The target is an anti-sigma factor antagonist from Pseudomonas, or possibly one domain of that protein. Its binding site is a mostly helical surface, where a hydrophobic patch lies among polar and charged side chains.

Target sequence: MSPMTYFLNDALVVNLDGELDAKSVHDLRPCFEELADAGKSVVLDMSEVSFIDSSGIGAIVFLYKRLVARQFSVSVIGLRPQPRELFMMLRINKTIACHDNLKAFLGRQAHKVAV

Starting binder, an 89-residue minibinder: NDSNSRLRREITEQLAEFIERIEEIVVKYGLDEEEIEELRKGAKKLYEFISKKLKEEGNEEAVDVLAGAFEIIDLLFDKLLKEKRKKKQ

Co-folded model of the target and the binder:
């Protein structure tokens, strides 16, 4: 099963939904391995993700490490209350950029580029 | 089932406590980059040993859970090392 993806500027936006747990992560692994090799920065849209556990976060961290090693980035947008709380508990938000929505993500990129 | 949900919450909370304890030890004892790298190497060796045993048992769910937990812990070590490099100036 592959999530819906689309391009926005130089990034690949990936729409995730449902629950990200050990079972669903197993099904997503081929997609995340493709994303790790895609040669583009990734934005994970989690606005339709109702639940995540440490397995789900581990998959996101796997993707992050692979992309950063190749000089690409990972950002997360749209964290709902439960995923947001877990990101904070596990300190994920200290390393992986989190924004409220796509517009906020794009605003941060424009600010950094403007001298 | 409530027991599966409660178990997953307990694992996540234990992982969060472990992360907090690592951060506290690094700060309290002033570990440098080499000491943090040694701690990471120890954690990786332990993970590899347990993962191998779980694979030999055919317990694929436990292998996946442990792999996710290790990825999160290894990310913590990356963050701690990055912070130490910034403070060195």

All structures and binding effects described here were computed, and none was measured.

The starting binder faced the target with its first and third helices. Helix 1 lay along target L86, M89, L90 and R91, while helix 3 covered the target's surface from S54 to K65 and reached K94 and T95. Each design below carried substitutions in the binder and was compared with the parent, meaning the best design up to that point.

## Design 1: E23D+D74L

In the starting binder, E23 on helix 1 formed a salt bridge with target R91, and D74 on helix 3 formed one with target K65. With E23D+D74L, the design was predicted to bind worse. D23 kept its bridge, but L74 only grazed K65. Leucine cannot pair with a lysine's charge, which may explain the loss, although the shorter acid at position 23 could have contributed.

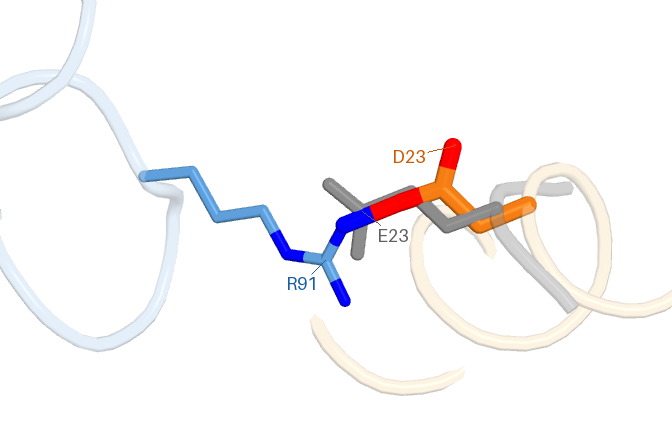
E23D beside target R91, with the old side chain in gray, the new one in orange and target residues in blue. The close-ups each come from a single predicted structure, whose polar contacts are dashed; a bond that most other predictions lack is treated as absent in the text.

## Design 2: E23R+E71R

These substitutions reversed two charges: that of E23, the partner of target R91, and that of E71 on helix 3, which bridged to target K65 and rested against V61 and F62. The design ranked far worse, and no reliable binding pose emerged. Arginines placed opposite two basic target residues probably turned attraction into repulsion.

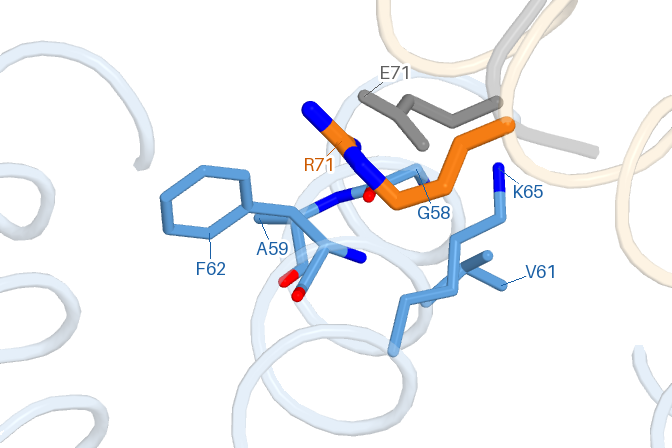
E71R, with the variant laid onto the parent's pose, near target V61, F62 and K65.

## Design 3: T12Q+K79R

T12 on helix 1 touched target L86, and K79 on helix 3 lay against target K94. Predicted affinity rose sharply with T12Q+K79R, and this design became the parent.

Q12 kept the L86 contact, reached target D53 and made a hydrogen bond to the backbone of target S54. Binder R8 also gained contacts with target F51 and D53, and binder E71 with target G58. R79 stayed against K94 despite their like charges. The reach of glutamine's amide offers a plausible explanation, but the two substitutions were not separated.

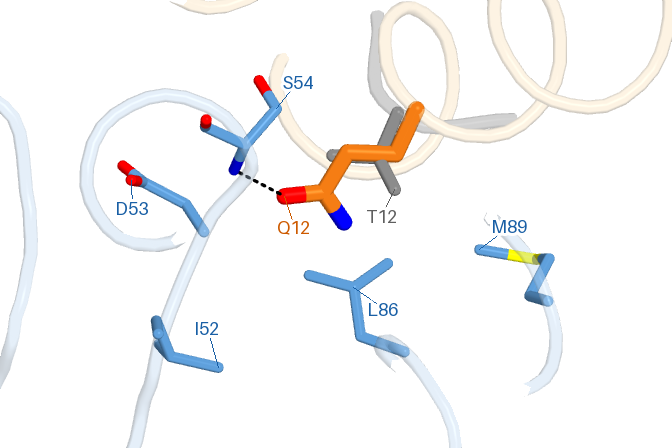
T12Q among target D53, S54, L86 and M89.

## Design 4: A16I+E61V

A16 on helix 1 touched target M89, whereas E61 on helix 3 had no lasting contact with the target. Together, A16I+E61V were predicted to strengthen binding, and both passed into the new parent.

I16 spanned target M89 and L90, while V61 stayed off the interface. Binder R8 and Q12 lost their packing on target D53, and R8 also left F51. Fuller coverage of the hydrophobic patch probably helped, though an indirect effect of E61V cannot be excluded.

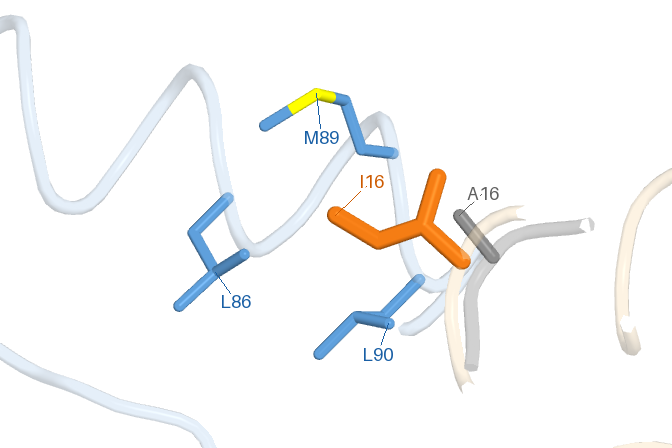
A16I next to target L86, M89 and L90.

## Design 5: E23I+R79G

The parent's E23 both leaned on target R91 and paired with its charge, and R79 lay against target K94. The combination E23I+R79G was predicted to be severely damaging. I23 still touched R91 but could form no salt bridge, and G79 left K94, merely brushing target T95. Both losses may have mattered, and glycine also tends to destabilize a helix.

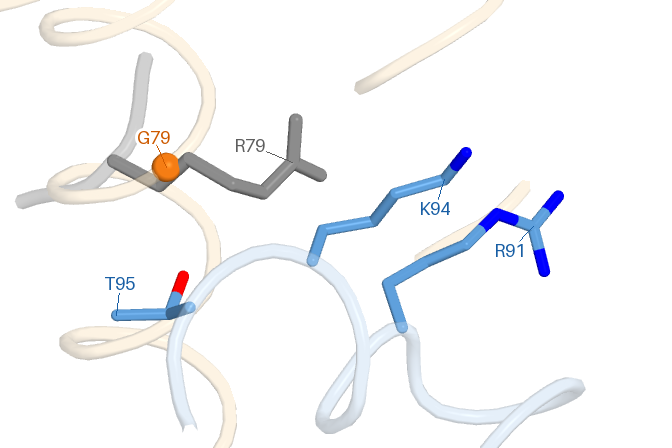
R79G near target R91, K94 and T95.

## Design 6: R79I

R79I alone removed the positive charge that sat against target K94. The design ranked worse. I79 contacted target R91 and K94, while binder I72 lost its contact with target I92. Relieving a like-charge pairing was therefore not enough. A long, flexible side chain may suit this polar edge better than a branched hydrophobe, but the contacts do not settle the cause.

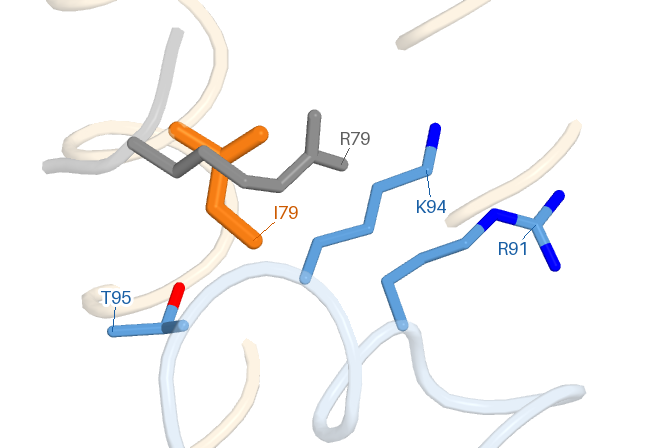
R79I alongside target R91, K94 and T95.

## Design 7: R8I+I72L

R8 on helix 1 only skimmed target A22 and D53. I72 on helix 3 was nestled among target S54, I57, G58, L90 and I92. With R8I+I72L, predicted affinity fell steeply.

I8 settled against D53. L72 kept I57, L90 and I92 and gained target V61, but lost S54 and G58. Leucine branches farther from the backbone than isoleucine, so a poorer fit in this hollow is a reasonable suspect, although R8I was present too.

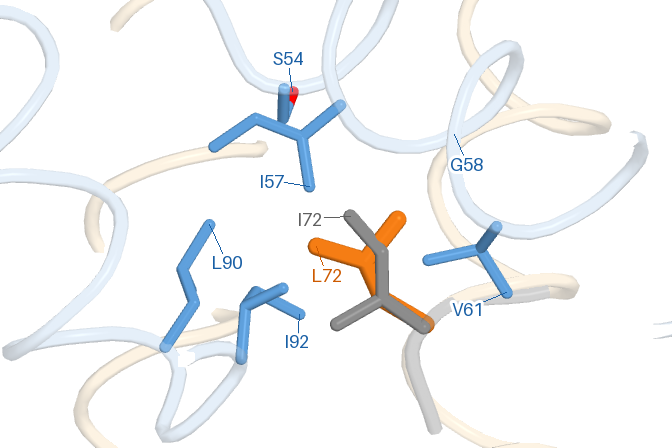
I72L surrounded by target S54, I57, G58, V61, L90 and I92.

## Design 8: R8V

R8V replaced the same arginine, with its faint contacts to target A22 and D53, and changed nothing else. The substitution was predicted to be advantageous and was carried forward in the new parent.

V8 rested against D53, and binder E71 gained a contact with target F62. The arginine had formed no salt bridge with D53, so a compact side chain with a steady contact may have served better. This result also strengthened the suspicion against I72L in design 7, though valine and isoleucine need not behave alike.

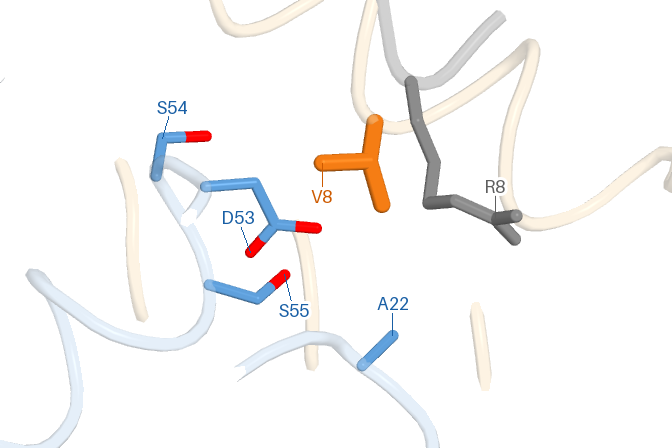
R8V near target A22, D53, S54 and S55.

## Design 9: V8A+L15I

On helix 1, V8 now touched target D53 and L15 touched target L90. The V8A+L15I design was predicted to bind worse. I15 maintained the L90 contact, but A8 no longer held any. Alanine was probably too short to reach D53, though the altered branching at position 15 may also have had a cost.

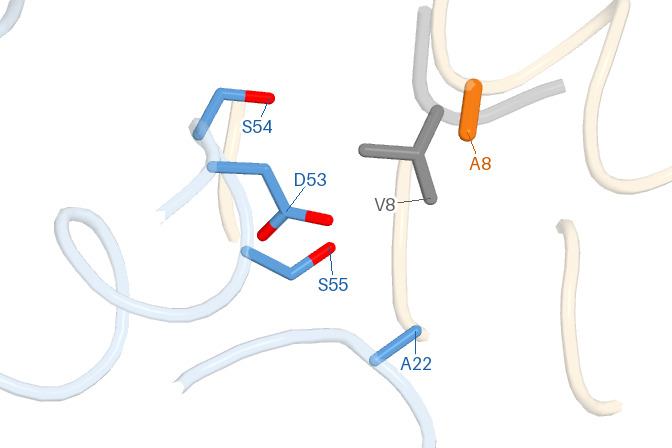
V8A facing target A22, D53, S54 and S55.

## Design 10: K86A

K86, toward the end of helix 3, made no persistent contact with the target. K86A left predicted affinity essentially unchanged, and the parent was kept. The alanine made no contact either, as expected for a position away from the interface.

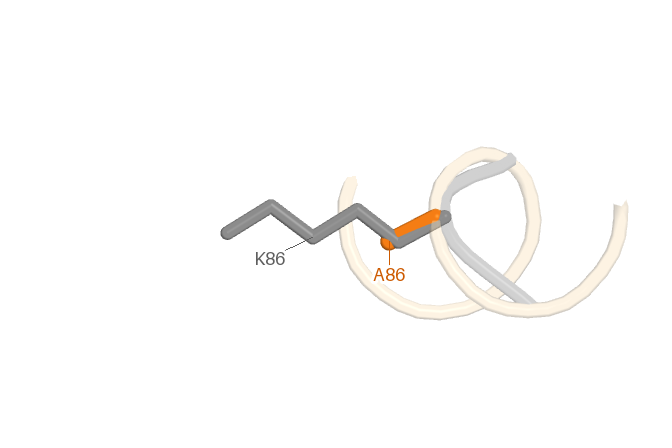
K86A, with no target residue close enough to be drawn.

## Design 11: E23Q+D74Y

This pair neutralized E23 and D74, the salt-bridge partners of target R91 and K65, respectively. It was predicted to weaken binding. Q23 stayed against R91 without a bridge, and Y74 hardly met K65. Binder E71 also lost a backbone hydrogen bond with K65, and binder L75 lost its contact with that lysine. These basic target residues appeared to favor charged partners over neutral polar ones.

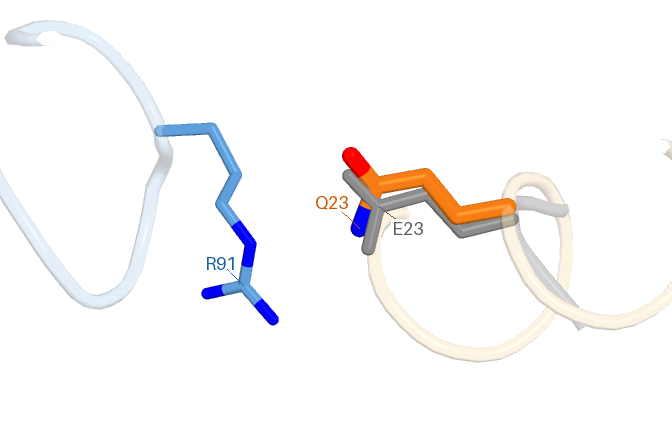
E23Q opposite target R91.

## Design 12: I19V

I19 on helix 1 lay against target L90, and I19V shortened it by one carbon. The substitution was predicted to be tolerated, with no clear gain, so it was not carried forward. V19 retained L90 and also touched target R91, while binder Q12 regained target D53. The extra carbon seemed dispensable.

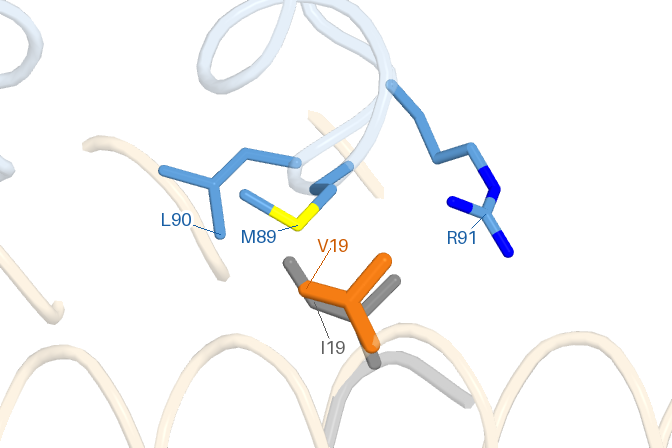
I19V beside target M89, L90 and R91.

## Design 13: I19F

I19F put an aromatic ring in place of the same isoleucine, the one touching target L90. The design ranked much worse. F19 still contacted L90, but binder L15, one helical turn away, no longer did. The ring probably crowded a space that accommodated valine or isoleucine, disturbing the neighboring contact.

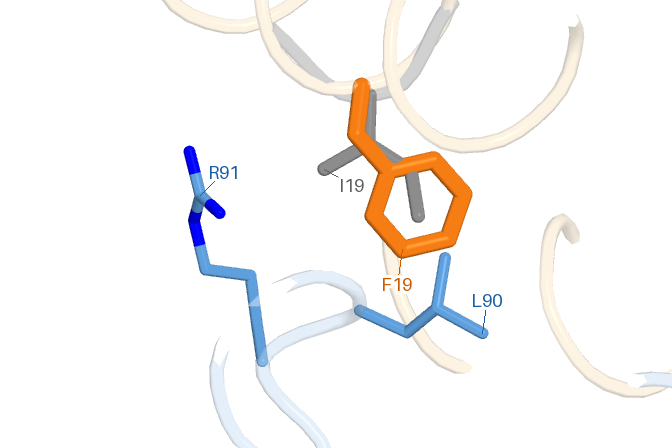
I19F next to target L90 and R91.

## Design 14: E23L+I72Y

E23 supplied the salt bridge to target R91, and I72 filled the hollow lined by target S54, I57, G58, L90 and I92. E23L+I72Y was predicted to weaken binding greatly. The complex could not be modelled with confidence, so no new contacts could be assigned. Tyrosine may have been too bulky for the hollow, and leucine could not replace the charge at position 23.

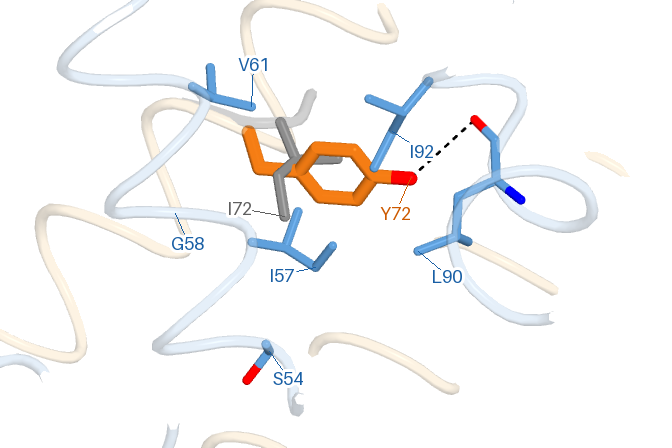
I72Y amid target S54, I57, G58, V61, L90 and I92.

## Design 15: S5D+I19V

S5, early in helix 1, had no stable target contact, while I19 touched target L90. With S5D+I19V, the design ranked about level with the parent, which was retained. D5 remained off the interface, V19 again touched target L90 and R91, and binder I16 picked up target L86. The resemblance to design 12 suggested that S5D had little effect.

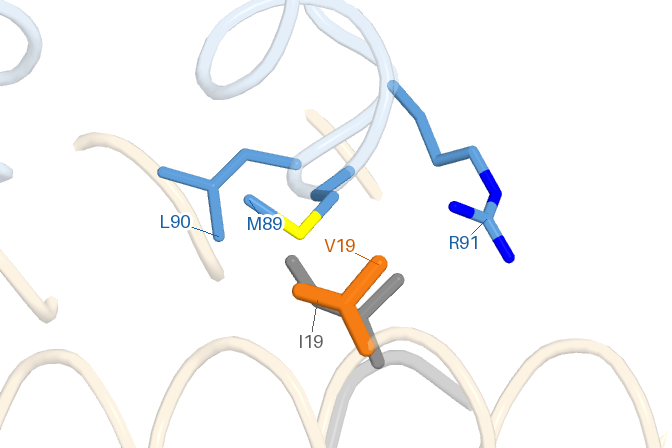
I19V near target M89, L90 and R91.

## Design 16: E23Q+E71D

E23 paired with target R91. E71 lay across target V61 and F62 and held K65 through a salt bridge and a backbone hydrogen bond. Predicted affinity fell with E23Q+E71D.

Q23 again touched R91 without a bridge. D71 preserved both polar links to K65 but lost V61 and F62, suggesting that glutamate's extra methylene provides useful packing. Either loss could account for the result.

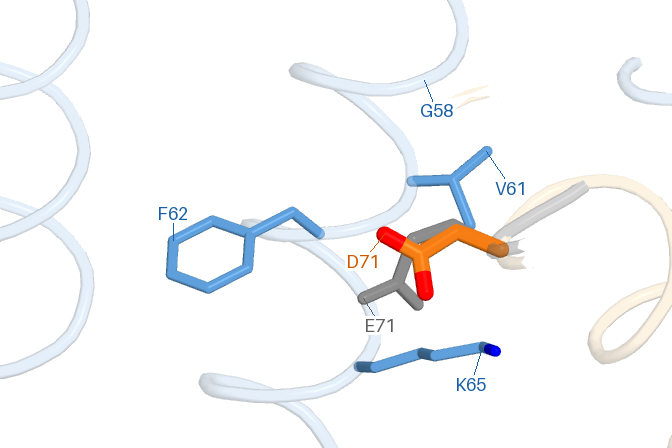
E71D near target G58, V61, F62 and K65.

## Design 17: G68F

G68 on helix 3 was only just in contact with target G58. G68F was predicted to be neutral for binding and was not adopted. The ring reached target V25, S55, G58 and A59, so there was room for it in the model. The contacts do not explain why this added packing brought no gain.

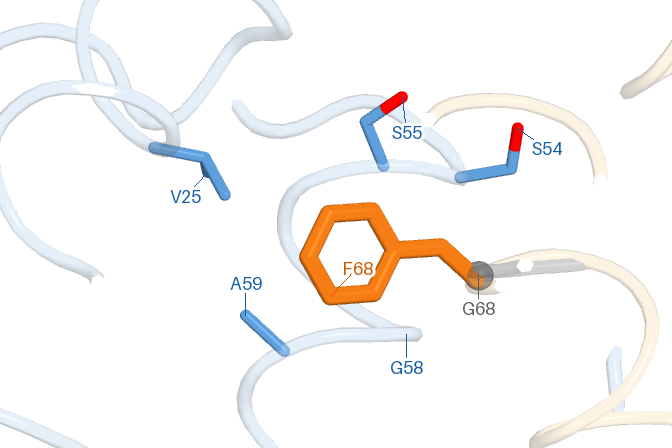
G68F among target V25, S54, S55, G58 and A59.

## The best design

Design 8 was the best overall. It carried R8V+T12Q+A16I+E61V+K79R, ranked far better than the starting binder and had a confidently predicted interface.

Final sequence: NDSNSRLVREIQEQLIEFIERIEEIVVKYGLDEEEIEELRKGAKKLYEFISKKLKEEGNEVAVDVLAGAFEIIDLLFDRLLKEKRKKKQ

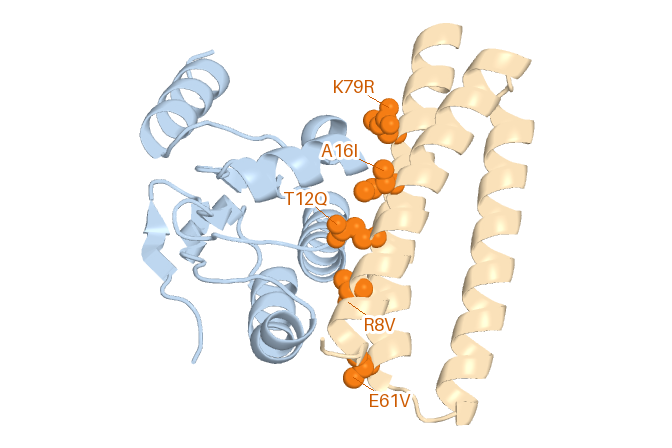
The final complex, with the target in pale blue, the binder in pale orange and side chains that differ from the start as orange spheres.

## What this target wants from a binder

The predictions favored aliphatic side chains over the target's hydrophobic patch. Binder L15, I16 and I19 converged on target L90, with I16 also covering M89. Binder I72 fitted among target S54, I57, G58, L90 and I92, and binder L75 lay against target V61, Y64, K65 and T95. Shape appeared to matter: position 19 accepted valine but not phenylalanine, and both designs that replaced I72 ranked far worse, though each carried a second substitution.

Around that core, the predictions favored acids opposite the target's basic residues: binder E23 for target R91, and binder E71 and D74 for target K65. Binder D64 also paired with target R29 in the final model, but was never varied. Every design that altered E23, E71 or D74 ranked worse. These substitutions always came in pairs, so their individual weights remain uncertain, but reversing, removing or shortening these acids looks best avoided.

At the edges, the favored residues were a compact valine at binder position 8 against target D53, a glutamine at 12 reaching the backbone of target S54, and an arginine at 79 beside target K94, where isoleucine ranked worse. Substitutions at binder positions 5 and 86, off the interface, offered no predicted benefit, and neither did the added contacts of a phenylalanine at 68.